# A Nanobody on the Helical Face of Ribosomal Protein uL22

A helical surface that mixes hydrocarbon with charge poses an awkward chemical problem: a binder must cover the nonpolar patches while leaving nearby charged groups either paired or open to water. This nanobody faced such a surface on its target, the large ribosomal subunit protein uL22.

Target sequence: MQARAVRRHIRSSPLKMRRVINLVRDRSVPEAVAILDYMPQKVTGVVEKTIRSAVYNLMDQHDERFDEGALKLKEIRADEGPTFQRHQARARGRAAPIRKRTTHLKVVVAVEEEAPEEAAA

Starting nanobody: QVQLQESGGGLVQAGGSLRLSCATSTHSVLIQGMAWFRQAPGKEREFVAVLIWKDGSTDYANSVKNRFTISRDNAKNTVYLQMNSLKPEDTAVYYCAALYPPSDYRDPENYRNWGQGTQVTVSS

Co-folded model of the target and the binder:
């Protein structure tokens, strides 16, 4: 039982995003959310919201109850999105082009536990 | 899975007060708030109040504004609905519901996790 959420065109670099997602990679969802909630930065907020969206999608797609402690981050990736450039200032501005990097964030949450069906009485 | 337990319902005369409680069975970092809904016989479940954890903001249905107050006990993961100046029209089963994303808290269809309900009866 799993679900995903994707957020595209995040106005942050993939390098900065990867630093955050590496803190929570392979953790349970409750642990990940707790870690990110202690770090109220722009990037951590986006990661947390995306994780929560994946959990909502799981709940929406499945009517069955699950133990929140059994939720884990099965996959969390930051891929490079388009890079935007600002136009140079007028001739007197001569500043180097400003690059605005973007990131696509993908999160997959899964219930780790498979019910053992040994069927013992 | 977090279970919700309402308590505090009962019979009260018009003009009286009741305090409902909604307790969670365990801690949950995934819940972002708590809402109260009510359902009178033959009617649809209607929004009453909400409390959002992060900023402490609240919202109320117009029919209960200034009479009902939602609050939270930080230490006990319990949310309360203080109901003052009760009217016969307030007679209903009251449900608490755990708020997960999305943020449209007035629509009962956006909730997956409900308590069993507690009966409030206001006699004239």
């Amino acid at each position: 039982m799993q679900a995903r959420a994707v957020r595209r065109h995040i106005r942050s670099s993939p390098l900065k995003m990867r630093r955050v997602i590496n803190l929570v990679r392979d953790r349970s969802v409750p642990e990940a959310v707790a870690i990110l909630d202690y770090m109220p930065q722009k990037v951590t907020g986006v990661v947390e919201k995306t994780i929560r969206s994946a959990v909502y999608n799981l709940m929406d797609q499945h009517d069955e109850r699950f133990d929140e402690g059994a939720l884990k981050l099965k996959e969390i990736r930051a891929d490079e999105g388009p890079t935007f450039q600002r136009h140079q200032a007028r001739a007197r501005g001569r500043a180097a082009p400003i690059r605005k990097r973007t990131t696509h964030l993908k999160v997959v949450v899964a219930v780790e536990e498979e019910a053992p069906e040994e069927a013992a009485a | 899975q977090v279970q919700l337990q309402e308590s505090g319902g009962g019979l009260v005369q018009a003009g009286g007060s009741l305090r409902l409680s909604c307790a969670t069975s365990t801690h949950s970092v995934l819940i972002q708030g708590m809402a109260w809904f009510r359902q009178a016989p033959g009617k649809e479940r209607e929004f009453v109040a909400v409390l959002i954890w992060k900023d402490g903001s609240t919202d109320y249905a117009n029919s209960v504004k200034n009479r009902f107050t939602i609050s939270r006990d930080n230490a006990k993961n319990t949310v309360y609905l203080q109901m003052n100046s009760l009217k016969p029209e307030d007679t209903a089963v009251y449900y608490c519901a755990a708020l997960y994303p999305p943020s449209d808290y007035r629509d009962p269809e956006n909730y997956r996790n409900w308590g069993q309900g507690t009966q409030v009866t206001v006699s004239s």

Every structure and outcome described here was predicted by computer, and no binding was measured. Residues are numbered sequentially along each chain, without an antibody numbering scheme. Each step edited the best design so far, called the baseline, and was judged against it.

## CDR1 and CDR3 against the helices

The first step changed binder Val29 to Asn, Leu30 to Arg and Asn110 to Tyr. Val29 had rested on target Pro30 and Val33, and Leu30 on target Val29, Val33 and Glu68; both backbones hydrogen-bonded to target Arg52. Asn110 had only grazed target Tyr56. The modelled interaction became much weaker, with no reliable pose. Polar groups probably suited the nonpolar patch poorly, although this step could not separate the three edits.

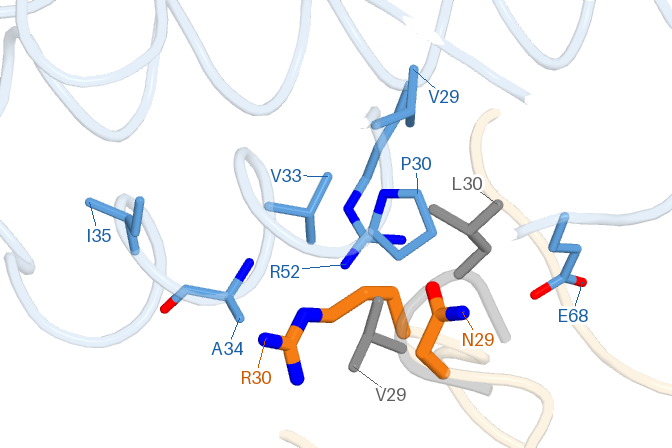
Binder Leu30 to Arg and Val29 to Asn, laid onto the earlier pose near target Val29, Pro30, Val33, Arg52 and Glu68, with old side chains gray, new ones orange and target residues blue. Each close-up shows one of several predicted models, with close polar atoms joined by dashes; the text follows the consensus of the predictions, so the two can differ.

In CDR3, the edit Pro102 to His replaced a ring that lay against target Tyr56. It was expected to hurt badly. The nanobody could no longer be placed with confidence, perhaps because the loop needed proline's compact shape or restricted backbone.

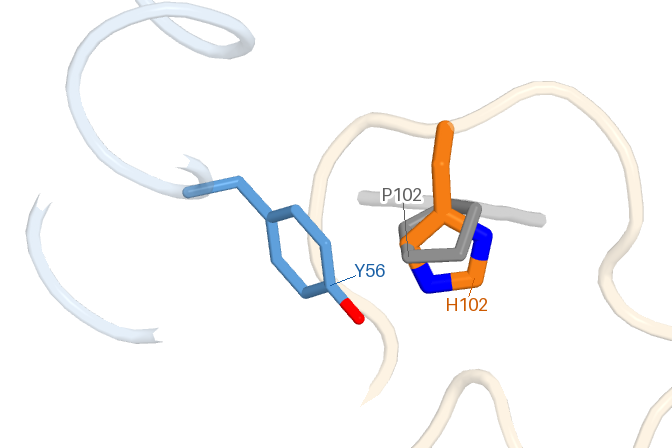
Binder Pro102 to His beside target Tyr56.

Binder Leu30 to Arg was then tried alone, at the contact with target Val29, Val33 and Glu68. The modelled interaction weakened greatly, and no dependable pose emerged. Arginine might in principle have paired with the glutamate, but leucine's fit against the two valines appeared to matter more.

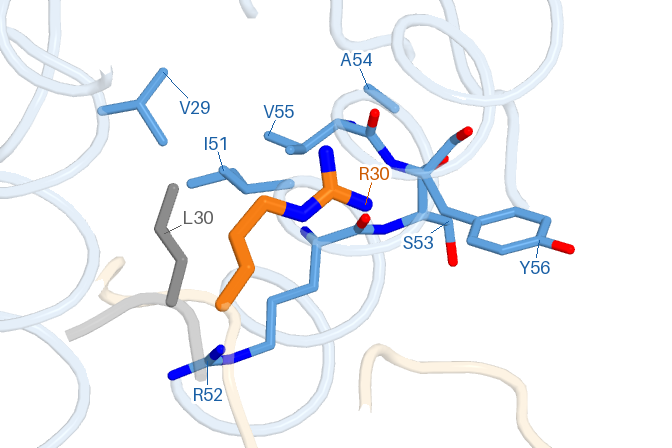
Binder Leu30 to Arg, laid onto the earlier pose near target Val29, Arg52, Val55 and Tyr56.

Another step combined binder Val29 to Ile, Gln32 to Glu and Asp107 to Ser. Val29 had touched target Pro30 and Val33, Gln32 had leaned on target Arg52, and Asp107 had no steady partner. Together the edits were expected to hurt severely. The pose was uncertain, leaving no evidence for a salt bridge between the new glutamate and Arg52.

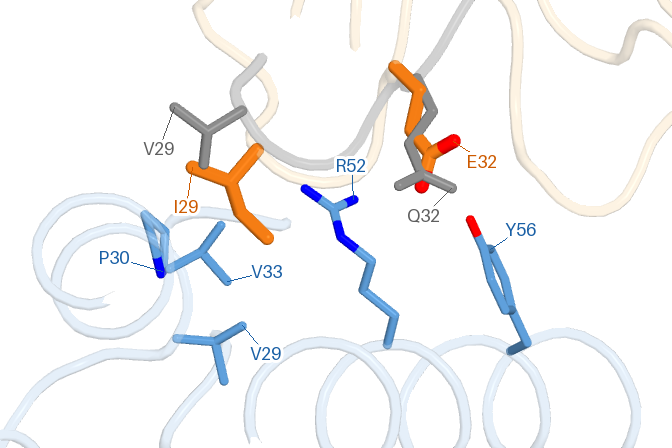
Binder Val29 to Ile and Gln32 to Glu with target Pro30, Val33, Arg52 and Tyr56.

On its own, binder Val29 to Ile added one carbon to the side chain facing target Pro30 and Val33. The result was a far weaker modelled interaction, without a settled pose. This conservative edit could thus have accounted for the preceding loss, and it suggested a position sensitive to shape.

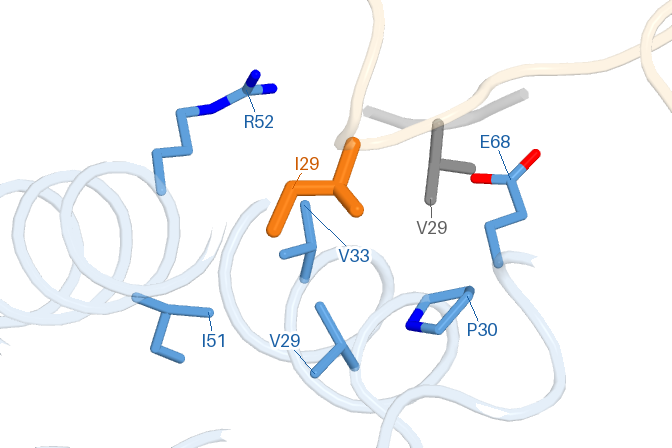
Binder Val29 to Ile among target Val29, Pro30, Val33 and Arg52.

Binder Val29 to Tyr offered the same target pair, Pro30 and Val33, an aromatic ring. It was expected to hurt, though less than isoleucine, and again gave no trustworthy placement. Since the larger residue cost less, bulk alone could not explain the position's preferences.

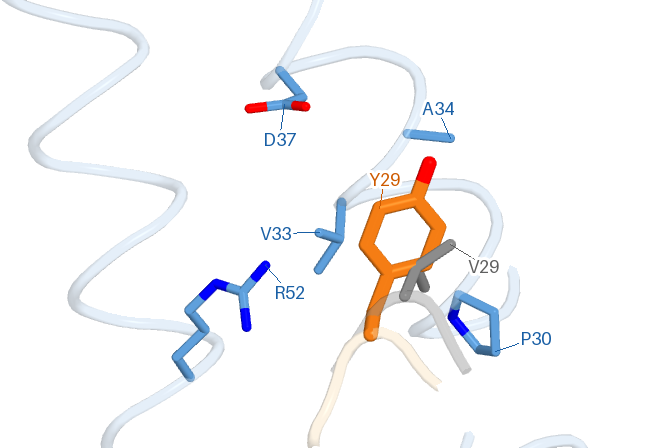
Binder Val29 to Tyr near target Pro30, Val33, Ala34, Asp37 and Arg52.

## CDR3 around Tyr56, Met59 and Glu68

Binder Tyr100 to Phe removed the hydroxyl from a residue that lay on target Met59 and hydrogen-bonded to target Glu68. The modelled interaction became much weaker, and the pose was no longer well defined. Because phenylalanine retained the ring, the missing hydrogen bond was the likely cause.

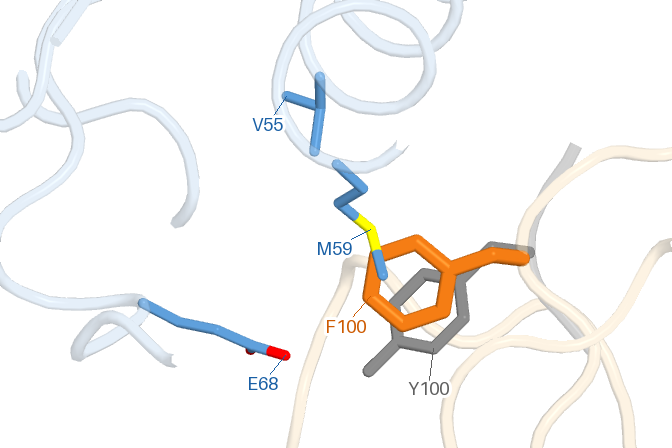
Binder Tyr100 to Phe, laid onto the earlier pose with target Val55, Met59 and Glu68.

Next door, binder Pro101 to Glu replaced a residue in contact with target Arg52. The modelled interaction was essentially unchanged, and the baseline kept proline. The glutamate settled against target Tyr56 without forming a salt bridge to Arg52, while binder Arg112 gained packing against target Asp60. Position 101 seemed able to do without proline's rigidity.

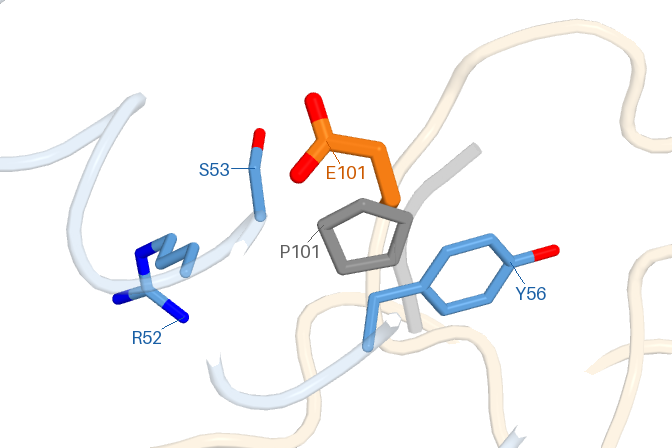
Binder Pro101 to Glu with target Arg52, Ser53 and Tyr56.

Binder Arg112 to Glu reversed the charge of a side chain that touched target Met59 and formed a salt bridge with target Asp60. This was expected to hurt. No reliable pose remained, plausibly because an attraction to Asp60 had become a repulsion.

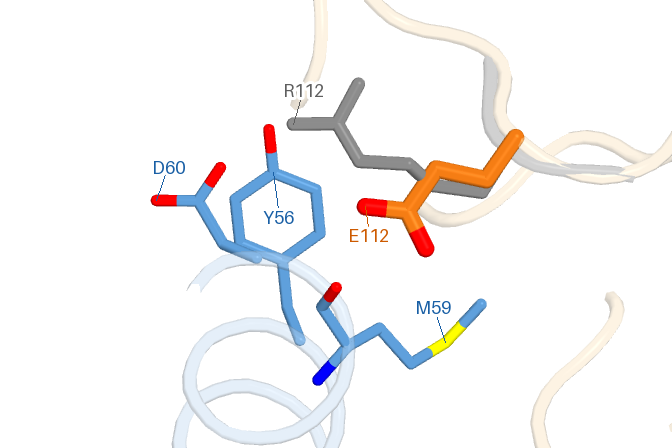
Binder Arg112 to Glu, laid onto the earlier pose beside target Tyr56, Met59 and Asp60.

## CDR1 at Pro30 and Val33

Binder Val29 to Ile and Gln32 to Glu returned, now with Arg106 to Leu. The valine had covered target Pro30 and Val33, the glutamine had met target Arg52, and Arg106 had made no lasting contact. The modelled interaction weakened sharply, leaving the placement unresolved. Isoleucine had already been costly alone, so little could be inferred about its companions.

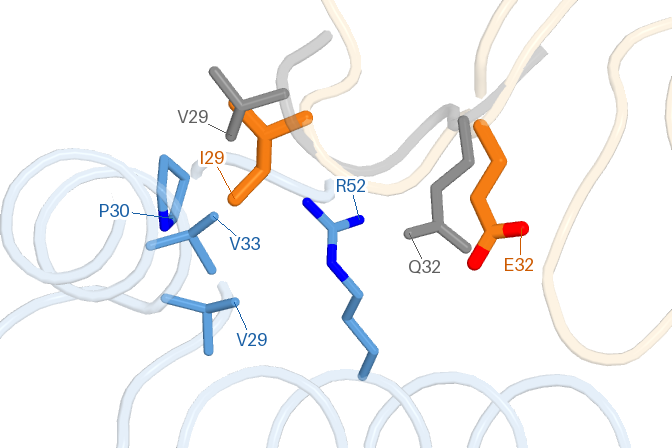
Binder Val29 to Ile and Gln32 to Glu near target Val29, Pro30, Val33 and Arg52.

Binder Val29 to Pro put a cyclic residue where valine had touched target Pro30 and Val33 and made a backbone hydrogen bond to target Arg52. The modelled interaction grew much stronger, and this variant became the baseline. Proline kept the Pro30 contact and the hydrogen bond but gave up Val33, so the contacts did not explain the gain. Its ring may have held CDR1 in a suitable conformation, which valine, isoleucine and tyrosine could not enforce.

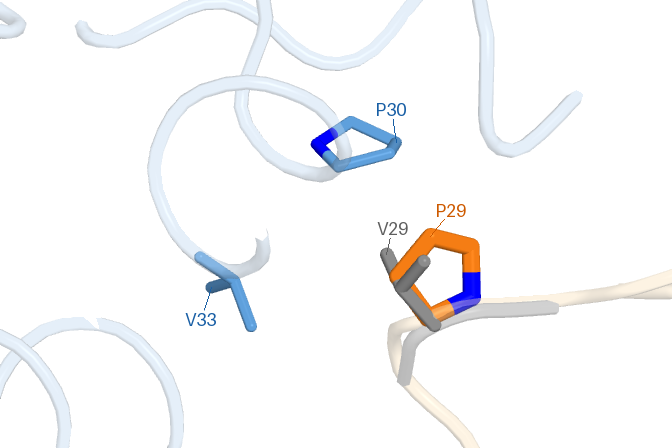
Binder Val29 to Pro beside target Pro30 and Val33.

## The helix from Lys49 to Asp60

The following step made three binder edits: Gly33 to Ala, Pro101 to Tyr and Arg112 to Leu. In the baseline, Gly33 had no steady contact and Pro101 only brushed target Arg52 and Tyr56. Arg112 lay against target Met59, hydrogen-bonded to its backbone and paired with target Asp60. The combination was expected to help, and all three edits were carried forward.

Tyr101 spread across target Lys49, Arg52, Ser53 and Tyr56, and Leu112 covered target Tyr56, Met59 and Asp60, while Ala33 found no partner. Binder Tyr100 gained a backbone hydrogen bond to Arg52 and binder Pro102 reached Lys49, but binder Pro29 and Gln32 lost their respective hydrogen bond and packing with Arg52. Broader coverage of the helix probably outweighed the lost salt bridge, though no single edit could take the credit.

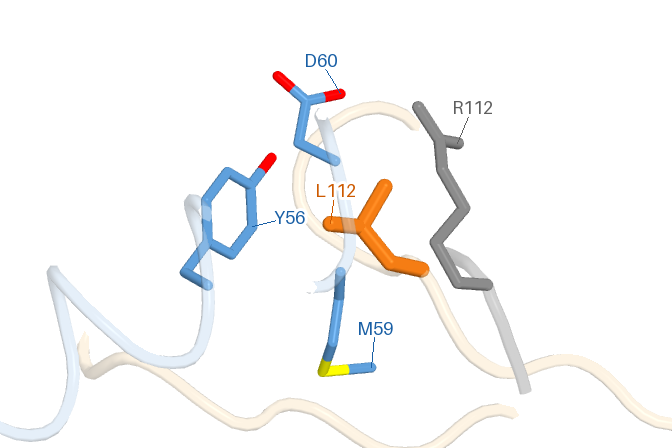
Binder Arg112 to Leu with target Tyr56, Met59 and Asp60.

## CDR1 beside Glu68 and Arg52

Binder Ser28 to Arg exchanged a small hydrogen-bonding partner of target Glu68 for a long, positive one. A much weaker modelled interaction followed. The arginine did form a salt bridge with Glu68, and binder Pro29 and Leu30 gained contacts. However, binder Gln1 lost its packing and backbone hydrogen bond with target Phe66, and binder Val2 its backbone bond to target Arg65. Accommodating the new ion pair apparently disturbed the nanobody's N-terminus on this target loop.

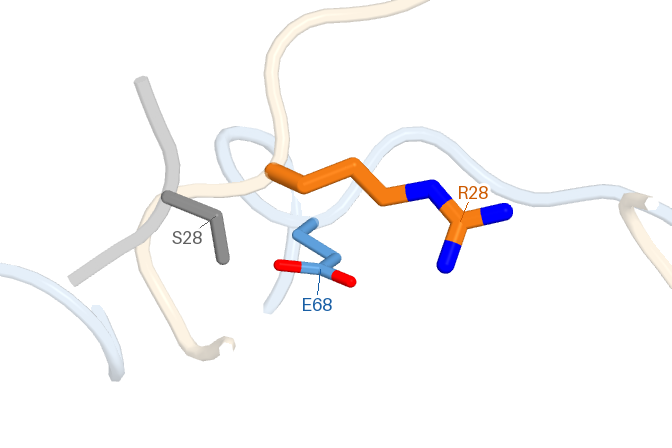
Binder Ser28 to Arg beside target Glu68.

Binder Gln32 to Trp enlarged a residue that by now only skimmed target Arg52. The modelled interaction strengthened, and the edit joined the baseline. Tryptophan lay against Arg52, and binder Pro29 recovered its backbone hydrogen bond to that residue. A broad, electron-rich indole suits arginine's flat, positive end and may have steadied it here.

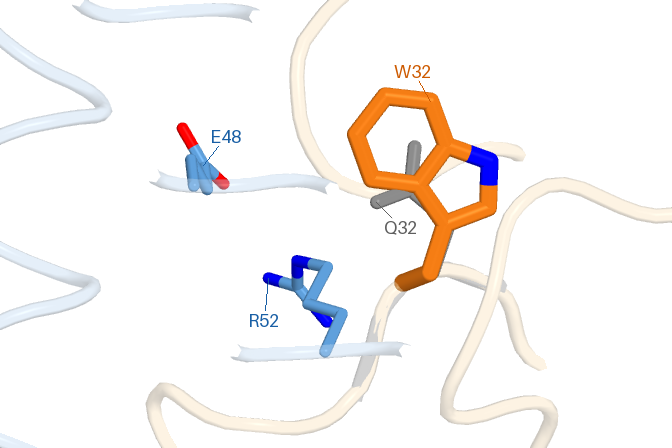
Binder Gln32 to Trp with target Glu48 and Arg52.

Binder Ile31 to Leu moved a branch in a residue that had only marginal contact with target Arg52. The edit was expected to hurt and was not kept. Leucine's contact was equally faint, but binder Gln1 and Val2 lost hydrogen bonds to target Arg65, Phe66 and Glu68. The effect was probably indirect, perhaps passing through the shape of CDR1.

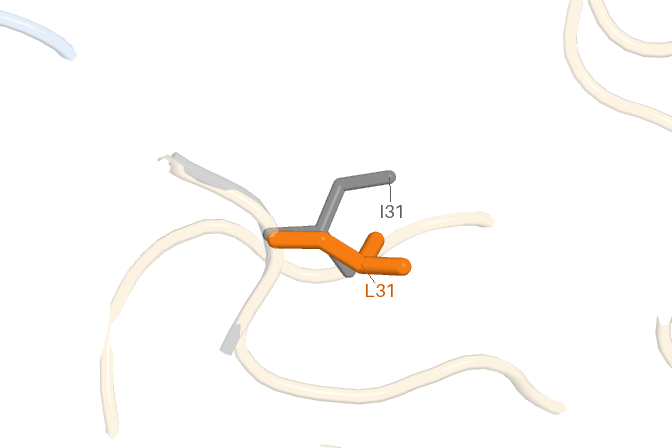
Binder Ile31 to Leu, with no target residue close enough to be drawn.

## CDR3 on either side of Tyr56

Binder Tyr101 to Lys replaced the ring spanning target Lys49, Arg52, Ser53 and Tyr56 with a flexible cation. The modelled interaction became far weaker, so tyrosine stayed. In a shifted pose, the lysine touched Tyr56 and paired with target Asp60. Binder Lys54 gained a salt bridge to target Glu48, while binder Gln1 lost contacts with target Met59, Arg65 and Phe66. Lysine likely fitted poorly beside the positive Lys49 and Arg52, and the new ion pairs did not appear to make up for the lost packing.

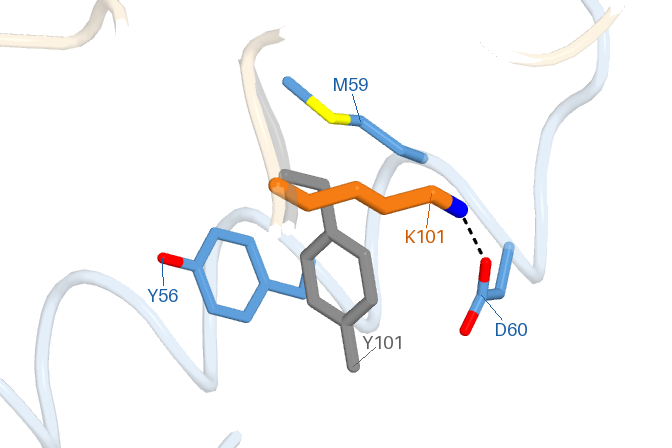
Binder Tyr101 to Lys, with the old binder laid onto the new pose near target Tyr56, Met59 and Asp60.

Binder Leu112 to Ile reshaped the side chain lying across target Tyr56, Met59 and Asp60. This weakened the modelled interaction, and leucine was retained. Isoleucine kept Tyr56 and Met59 but no longer reached Asp60. Binder Lys54 also lost its salt bridge to target Asp37, and binder Tyr100 its packing against target Glu68. Branching closer to the backbone may have changed how the nanobody sat on the helix.

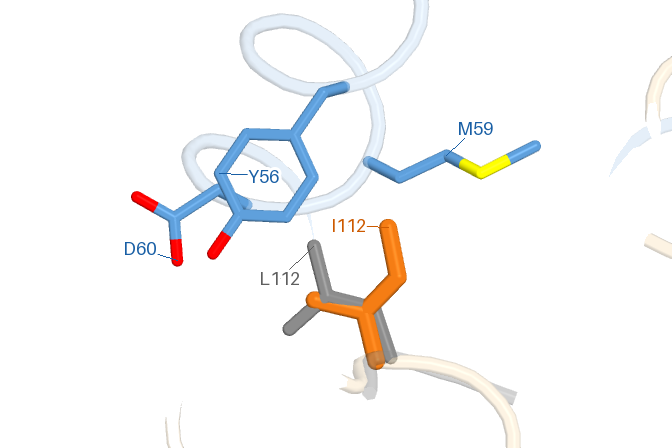
Binder Leu112 to Ile with target Tyr56, Met59 and Asp60.

## The interface as a whole

The best design carried Val29 to Pro, Gln32 to Trp, Gly33 to Ala, Pro101 to Tyr and Arg112 to Leu. Its modelled interaction was much stronger than that of the starting nanobody, and its interface was predicted with confidence.

Final nanobody: QVQLQESGGGLVQAGGSLRLSCATSTHSPLIWAMAWFRQAPGKEREFVAVLIWKDGSTDYANSVKNRFTISRDNAKNTVYLQMNSLKPEDTAVYYCAALYYPSDYRDPENYLNWGQGTQVTVSS

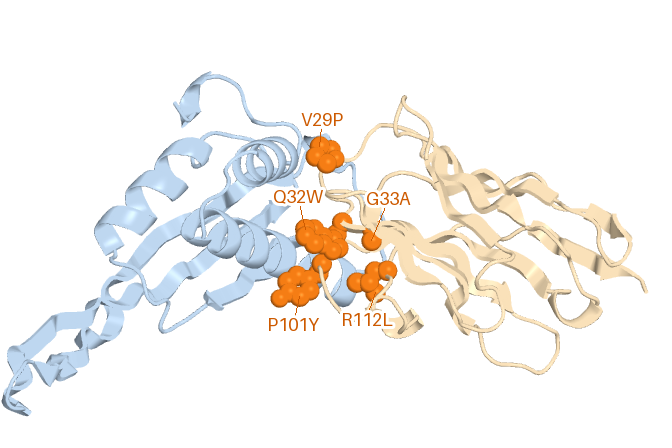
The whole final complex, with the target pale blue, the binder pale orange and the side chains that differ from the start as orange spheres.

In CDR1, the predictions favored a small hydrogen-bonding serine at 28 for target Glu68, proline at 29 against target Pro30, leucine at 30 on the target's valine patch, and tryptophan at 32 against target Arg52. Isoleucine was preferred to leucine at 31 despite scant contact. The favored pose also held the nanobody's N-terminus on target Arg65 and Phe66, and paired binder Lys54 with target Asp37.

In CDR3, they favored Tyr100 with its hydroxyl directed to target Glu68, and proline over histidine at 102. Tyrosine at 101 and leucine at 112, introduced together with Ala33, covered the target helix from Lys49 to Asp60.

The predictions disfavored arginine at binder positions 28 and 30, lysine at 101, glutamate at 112 and tyrosine at 29, as well as the seemingly mild substitutions of isoleucine at 29 or 112 and phenylalanine at 100. For all its charges, this surface was predicted to reward closely fitted packing and preserved hydrogen bonds more than added salt bridges.